Target, a multi-ubiquitin domain-containing protein from Alphaproteobacteria: MAKGHDKFQFSVNGALHGTGDKVLDGSQIREIAGLEPASDFVLIQIEGGLARSISIEEEVKFASGEIAVFLSFTSDRTYNFTVNERGWEWGSPTILAADIYRYGEIDEELELILDSAGDAIIPSDGEVSLDGAGVERIRSREPKMVTIKVNGRPRTVEKRPHSYREIAAIAYPNPDFENFNYTITYLHGVHGAEGDLVEGETIQVKKGMVFNVRRSDKS

Starting design, a 66-residue minibinder: MSEEYSEEDFDSYFKASSMMLGLDLKKAGGDEEKIKEAIEFFEEQMALGKELFKEFLKKEEEEAKR

The two are predicted to dock like this:
């Protein structure tokens, strides 16, 4: 429970605590949070896009006006892995993808892959096992495929530049550019771009773009 | 499936449909046949949007009954 006069604040598992001391060690943080006996708990600090274990003897320095963020786990060990080549420590044999995004400050539009397992995609609502023989290596990357709308229908396409002709072909398979004109409009492009796409142009496709395509006879 | 449609998706769909009509009419000029074709396509897009919106409302009603 934080006192109204406490100079420094921190949270453990979302519960707010206060202290008058600028420096506490890992045993003191556990004690204040009611984690007894201290040796039964792994204490993780979330800071700078990393999760780092705080040992019982390790000192943590607090800053006024900032709330230091901790997580605790009932565990006798830590689990080590990497996210974007930076070391992470965790207190559970699994970690949710949502926690990696949140605590790692990773852009939600990126996908997570398990580099140590052949770049297997980690679903955004999934989890990663940390209890294996090796050190899991997680990376974020631009998704290879994205969903757009073409004439009101969702379509999965590569996240890359697409030509006028490619977009037309999504709406009208086997298009005939000698006999037909294709009018193409788009919304929600890069930087919110909107407009029309004409023959000879390309457009960078991104998640959530809306295309309309109309075919008409040449005359 | 259409389960990924949100209310915001309908605004975008109808805006995109309106933009298409505007471009088509600009290109048609005074050509009455092209004007007719542009309007017919726009009407088709509105009908699809109406169907998708009805499906969205039905899903919302079913969720409310849970």
């Amino acid at each position: 429970m934080a006192k109204g006069h406490d100079k420094f604040q921190f949270s453990v598992n979302g519960a707010l605590h206060g202290t008058g001391d600028k420096v506490l060690d890992g045993s003191q943080i556990r004690e204040i949070a009611g984690l007894e006996p201290a040796s039964d708990f792994v204490l993780i600090q979330i800071e700078g896009g990393l999760a780092r274990s705080i040992s019982i003897e390790e000192e943590v320095k607090f800053a006024s006006g900032e709330i230091a963020v901790f997580l605790s786990f009932t565990s006798d060990r830590t689990y080590n892995f990497t996210v974007n080549e930076r070391g992470w420590e965790w207190g559970s044999p699994t970690i949710l993808a949502a926690d990696i995004y949140r605590y790692g400050e990773i852009d939600e539009e990126l996908e997570l892959i398990l580099d140590s397992a052949g770049d297997a995609i980690i679903p955004s609502d999934g989890e990663v096992s940390l209890d294996g023989a090796g050190v899991e290596r997680i990376r974020s990357r631009e998704p290879k495929m994205v969903t757009i709308k073409v004439n009101g229908r969702p379509r999965t396409v590569e996240k890359r530049p697409h030509s006028y002709r490619e977009i037309a072909a999504i709406a009208y398979p086997n298009p005939d550019f000698e006999n037909f004109n294709y009018t193409i409009t788009y919304l929600h492009g890069v930087h919110g771009a909107e407009g029309d796409l004409v023959e000879g142009e390309t457009i960078q496709v991104k998640k959530g773009m809306v295309f309309n395509v109309r075919r008409s006879d040449k005359s | 499936m259409s389960e990924e449609y949100s209310e915001e998706d309908f605004d975008s769909y109808f805006k995109a449909s309106s933009m298409m009509l505007g471009l088509d009419l600009k290109k048609a000029g005074g050509d009455e046949e092209k004007i007719k074709e542009a309007i017919e396509f726009f009407e088709e897009q509105m009908a699809l949007g109406k169907e998708l919106f009805k499906e969205f409302l039905k899903k919302e009603e079913e969720e409310a009954k849970r």

The site centres on two target strands, Thr183 to Leu187 and Val210 to Arg214, flanked by the Glu194 to Asp196 loop and the region around Lys149 and Gly152. The binder's helix 1 lies against these strands, with further contacts from its N-terminal loop and helix 2. All structures and binding changes here are computed predictions, not measurements.

Each variant is made from, and compared with, the best design so far, called the parent.

## Variant 1: M20Q

What happens when binder Met20, in helix 1, becomes a polar glutamine of similar length?

Result: Predicted binding is reduced. Met20 rests across both target strands, against Thr183 to Thr185 and Asn212 to Arg214. The variant cannot be placed reliably, so we can only infer that glutamine's amide fits this surface less well than methionine does.

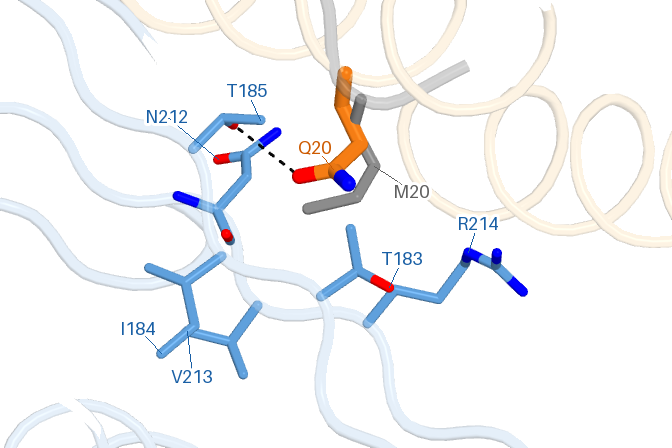
M20Q, with the old side chain in gray, the new one in orange, and target Thr183 to Thr185 and Asn212 to Arg214 in blue. In every panel, a dashed line is a polar contact in that particular model; the text counts only contacts that most of the models share.

## Variant 2: L23K

One turn along, how does lysine compare with binder Leu23?

Result: L23K is predicted to impair binding. Leucine lies against target Thr183, Thr185 and Asp196. Lysine could in principle pair with the aspartate, but no dependable complex emerges, perhaps because leucine's compact packing matters more.

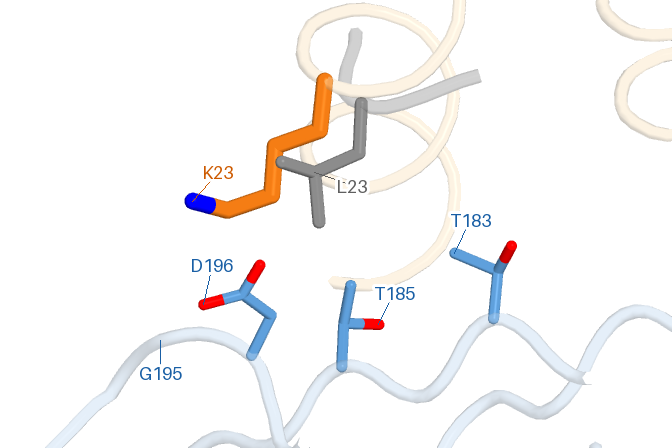
L23K beside target Thr183, Thr185, Gly195 and Asp196.

## Variant 3: L23N

And if binder Leu23 becomes an uncharged asparagine?

Result: Predicted binding is again reduced. Asn23 hydrogen-bonds to target Asp196, but leucine's packing disappears, and binder Met20 loses contact with target Ile184. Together, the two variants suggest that nonpolar contact serves this position better than a polar group.

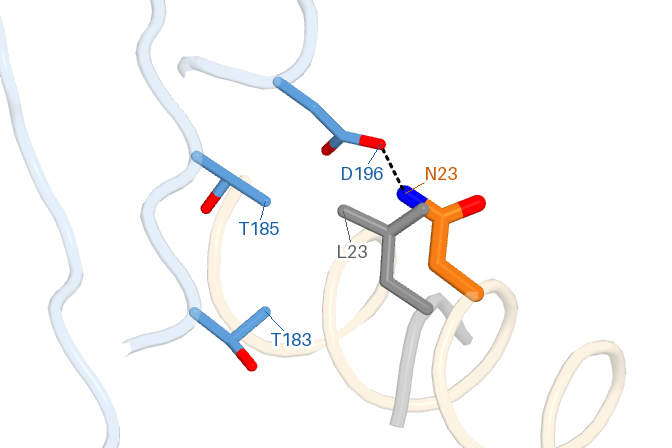
L23N with target Thr183, Thr185 and Asp196.

## Variant 4: Y5V

What does a small, branched valine do in place of Tyr5 in the binder's N-terminal loop?

Result: It reduces predicted binding. Tyr5 leans on target Lys149 and hydrogen-bonds to the backbone of Gly152. Valine has neither the reach nor the hydroxyl, a plausible cause, although the variant's placement is too uncertain to confirm it.

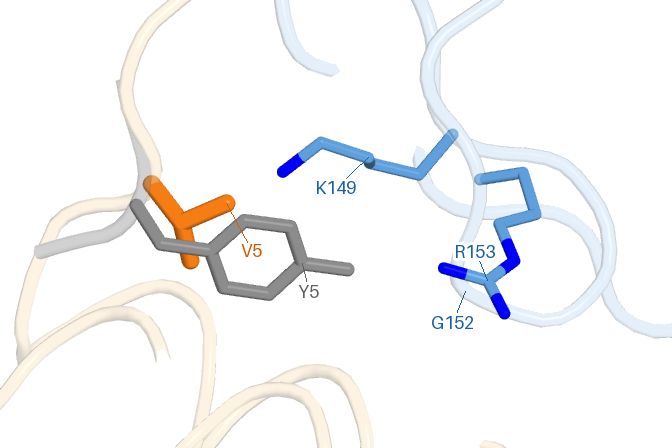
Y5V near target Lys149, Gly152 and Arg153.

## Variant 5: K34Q

Suppose binder Lys34, in helix 2, becomes neutral glutamine: what follows?

Result: The mutation is predicted to impair binding. The hydrogen bond to target Ser219 goes, and Gln34 finds no lasting partner. The binder shifts: its Ala16 now packs against target Asn212, but its Tyr5 leaves target Lys149 and Gly152, and its Ser12 loses a hydrogen bond to target His188. The cost may therefore be spread across the interface.

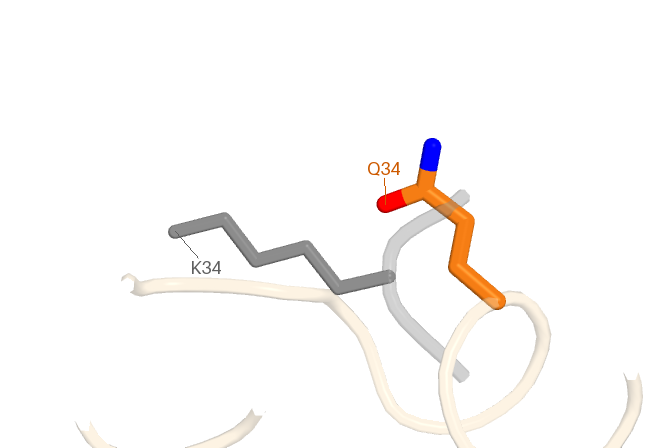
K34Q, with the old binder overlaid on the new pose and no target residue close enough to draw.

## Variant 6: A16Q

How does helix 1 respond when binder Ala16 grows into glutamine?

Result: Predicted binding is reduced. Ala16 touches target Leu187 and makes a backbone hydrogen bond to Asn212. No trustworthy arrangement is found for Gln16, whose long, polar side chain may be hard to accommodate so close to the strands.

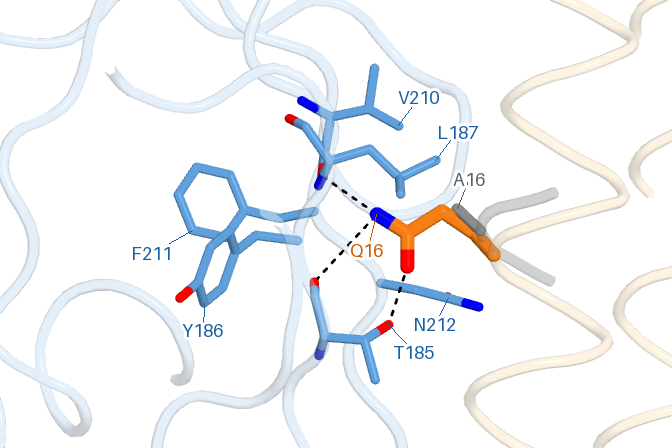
A16Q facing target Thr185 to Leu187 and Val210 to Asn212.

## Variant 7: Y13E

What comes of trading binder Tyr13, in helix 1, for negatively charged glutamate?

Result: Predicted binding is essentially unchanged, and the starting design remains the parent. Glu13 contacts target Gly152, as tyrosine does. Binder Phe41 gains contact with target Val213, and binder Gln45 with target Asn151, while binder Tyr5 lets go of target Lys149 and Gly152. These changes may roughly cancel.

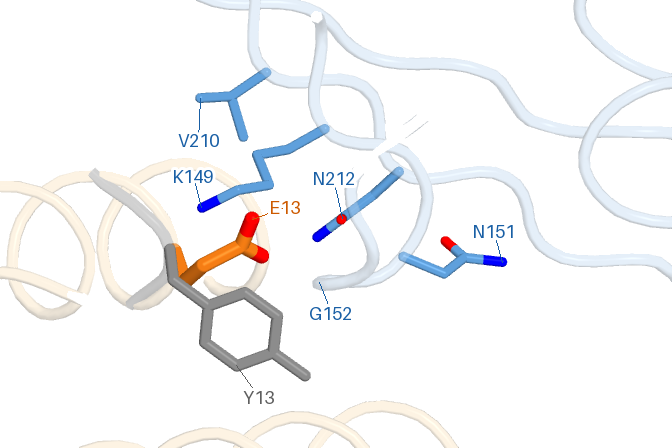
Y13E among target Lys149, Asn151, Gly152, Val210 and Asn212.

## Variant 8: Y13H

What about histidine, a smaller ring, in place of binder Tyr13?

Result: Predicted binding is improved, and Y13H is carried forward. His13 only grazes target Asn151 and Gly152, so its own contacts explain little. As with glutamate, binder Phe41 and Gln45 reach target Val213 and Asn151, respectively. This time binder Tyr5 loses its hydrogen bond to target Gly152 but stays against Lys149, which may tip the balance.

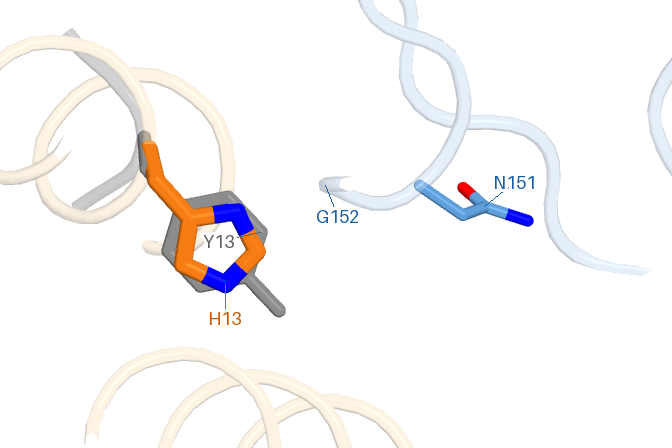
Y13H beside target Asn151 and Gly152.

## Variant 9: Q45K

In this new parent, what does lysine do in place of binder Gln45, in helix 2?

Result: Q45K is predicted to impair binding. Lys45 keeps glutamine's contact with target Asn151 and adds hydrogen bonds to that residue's backbone and to Asn212. The contacts do not explain the loss, though stripping water from a charged group can cost more than new hydrogen bonds repay.

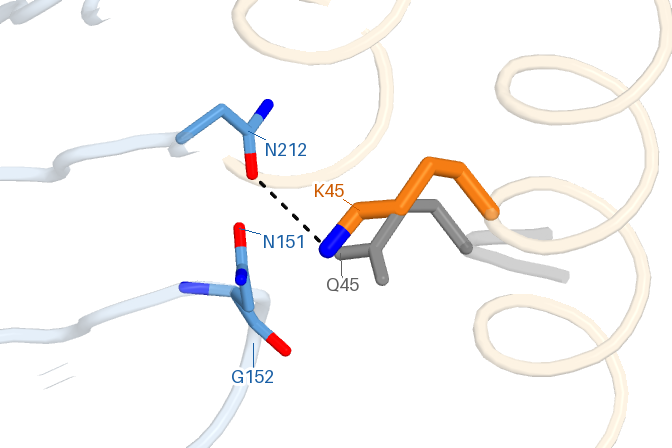
Q45K with target Asn151, Gly152 and Asn212.

## Variant 10: E4D

What is the effect of shortening Glu4, in the binder's N-terminal loop, to aspartate?

Result: Predicted binding stays about level, so the parent keeps Glu4. Glutamate just brushes target Lys149, and aspartate makes no consistent contact. With the charge preserved, there seems little to lose.

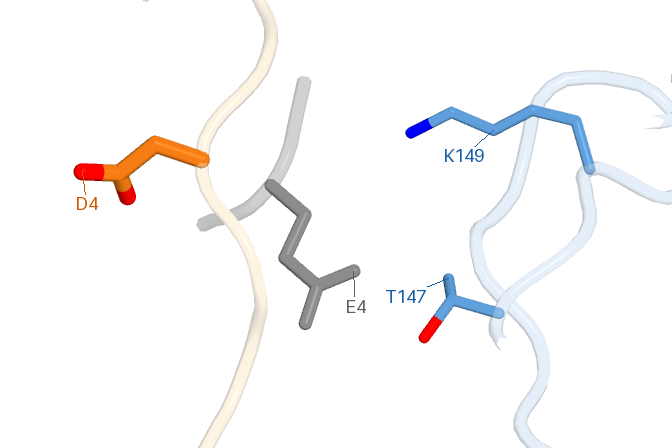
E4D near target Thr147 and Lys149.

## Variant 11: Q45H

Returning to binder Gln45, how does histidine fare?

Result: Predicted binding is reduced. His45 hydrogen-bonds to target Asn151 and lies against both Asn151 and Asn212. As with lysine, added contacts fail to account for the outcome; glutamine's flexible, neutral amide may simply suit these asparagines better.

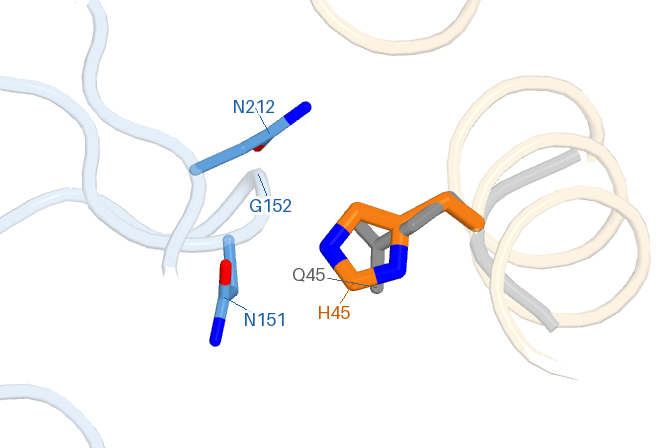
Q45H beside target Asn151, Gly152 and Asn212.

## Variant 12: A16V

What if binder Ala16, in helix 1, becomes valine?

Result: Predicted binding is greatly improved, and A16V joins Y13H in the parent. Where alanine's packing is limited to target Leu187, valine nestles against Thr185, Tyr186, Leu187, Val210, Phe211 and Asn212, and the backbone hydrogen bond switches from Asn212 to Thr185. A short, branched, nonpolar side chain appears to fill space that alanine leaves empty and glutamine fits poorly.

Binder Ser12 also gains contact with target Val210, and binder His13 with target Asn151 and Gly152. Meanwhile, binder Phe41 and Gln45 lose their packing against target Val213 and Asn151.

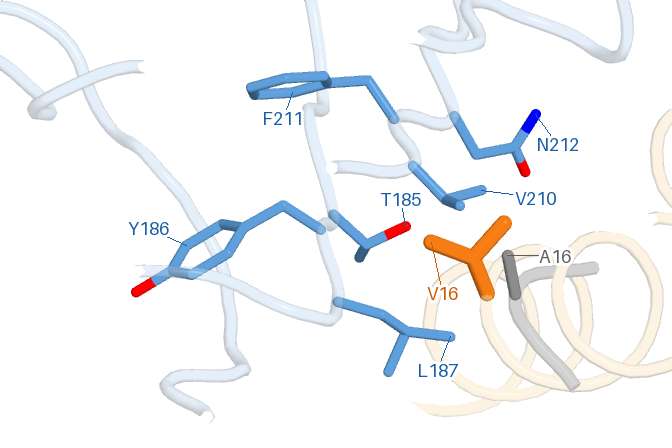
A16V facing target Thr185 to Leu187 and Val210 to Asn212.

## Variant 13: E3I

How does nonpolar isoleucine compare with Glu3 in the binder's N-terminal loop?

Result: There is no appreciable change in predicted binding, and E3I is not kept. Glu3 touches target Thr147, whereas Ile3 has no persistent partner. That peripheral contact apparently contributes little.

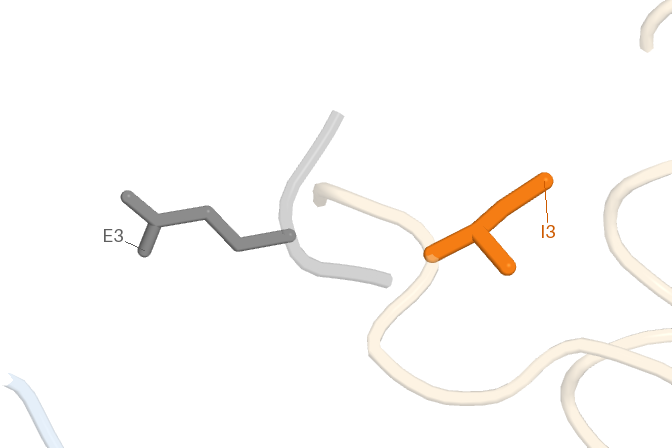
E3I, with the old binder superimposed on the new pose and no target residue near enough to show.

## Variant 14: K27R

What follows when binder Lys27, in helix 1, becomes arginine, keeping its positive charge?

Result: Predicted binding is about the same, so Lys27 stays. Lysine skims target Thr183, while arginine forms a salt bridge with Asp196. Ion pairs at an interface's edge compete with water, which may explain the lack of benefit.

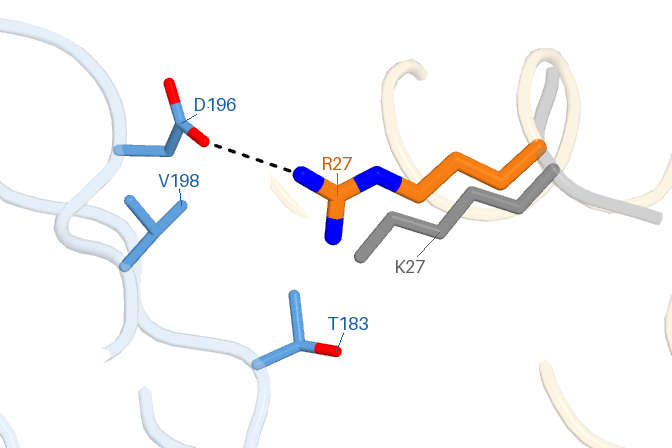
K27R with target Thr183, Asp196 and Val198.

## Variant 15: S17E

What happens if binder Ser17, in helix 1, becomes glutamate?

Result: S17E is predicted to impair binding severely. Serine makes only glancing contact with target Asn212, and the variant has no reliable placement. A longer, charged side chain next to binder Val16 may crowd the interface, so a light contact need not mean room to spare.

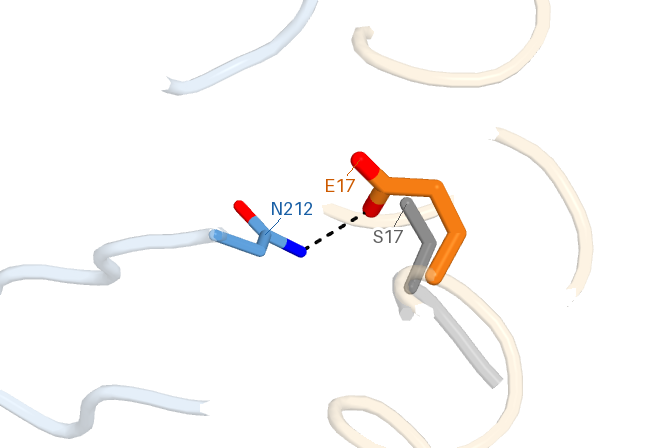
S17E beside target Asn212.

## Variant 16: M20N

Back in the middle of helix 1, what does asparagine do in place of binder Met20?

Result: M20N is predicted to improve binding and is carried forward. Asn20 gives up methionine's packing against target Ile184, Val213 and Arg214 but stays against Thr183, Thr185 and Asn212. It hydrogen-bonds to the backbones of Thr183 and Asn212, and to the Asn212 side chain. Binder Leu23 and Asp24 gain packing against target Thr183, Asp24 with a hydrogen bond too, while binder Met19 loses contact with target Glu194.

Asparagine's amide seems well placed to bridge the strands. Glutamine is one methylene longer and may overshoot, although M20Q has a different parent, so length is not isolated as the cause.

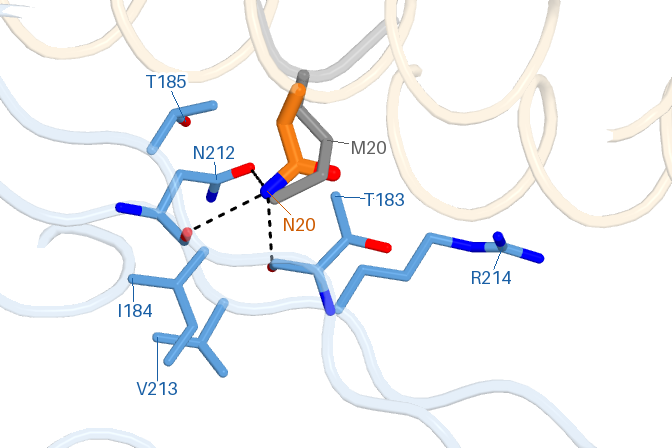
M20N with target Thr183 to Thr185 and Asn212 to Arg214.

## Variant 17: M1A

What does trimming Met1 to alanine do at the binder's N-terminus?

Result: Predicted binding is effectively unchanged, and the parent keeps Met1. Neither residue holds a stable contact with the target, consistent with a position outside the interface.

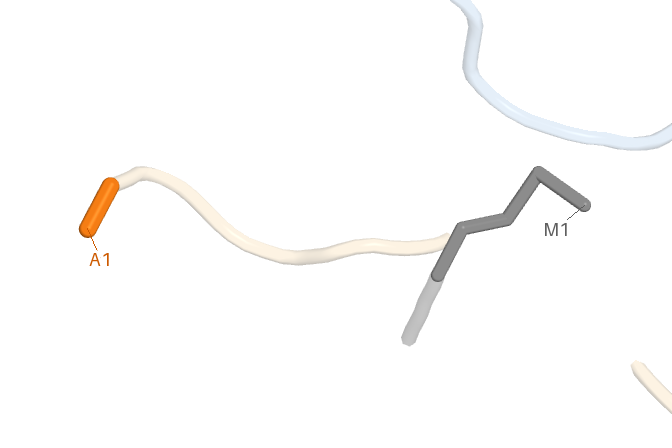
M1A, with the old binder laid over the new pose and no target residue within drawing range.

## What this target wants

The best design is Y13H+A16V+M20N, with a confidently modelled interface and predicted binding greatly improved over the start.

Its sequence: MSEEYSEEDFDSHFKVSSMNLGLDLKKAGGDEEKIKEAIEFFEEQMALGKELFKEFLKKEEEEAKR

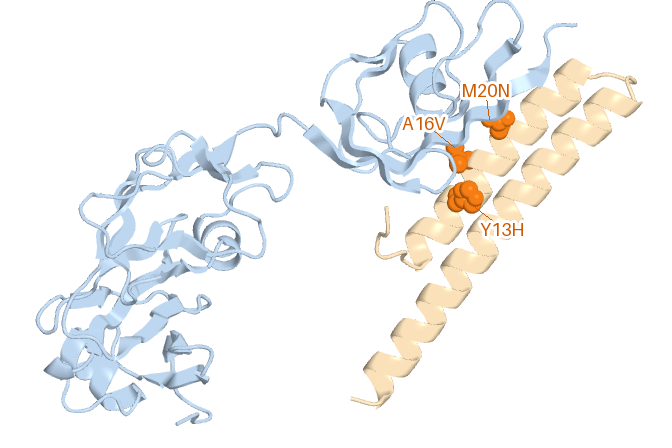
The final complex, with the target in pale blue, the binder in pale orange and the side chains of Y13H+A16V+M20N as orange spheres.

The predictions favor a helix that meets both target strands with closely fitted side chains. Binder position 16 does best with compact, nonpolar valine, set between target Thr185 to Leu187 and Val210 to Asn212. Position 20 favors asparagine, whose short amide links target Thr183 and Asn212. At position 13, histidine is preferred to tyrosine or glutamate, possibly through its effect on other contacts.

Around this centre, the predictions favor keeping binder Leu23 for packing against target Thr183 and Asp196, and neutral Gln45, which in the final complex contacts target Asn151 and hydrogen-bonds to Asn212. Binder Met19 and Phe41 add packing, and Ser12 hydrogen-bonds to target His188. Binder Asp9, Lys15 and Asp24 form salt bridges with target Lys149, Glu194 and Arg214, respectively, though no variant tests those residues.

The clearest thing to avoid is glutamate in place of the binder's small Ser17. The predictions also disfavor glutamine at 16 or 20, lysine or asparagine at 23, and lysine or histidine at 45. Binder Tyr5 and Lys34 are absent from the final interface, yet Y5V and K34Q each reduce predicted binding in the starting design, so both positions call for caution. The mutations tried at 1, 3, 4 and 27 make little difference, and an added hydrogen bond or salt bridge does not by itself promise better predicted binding.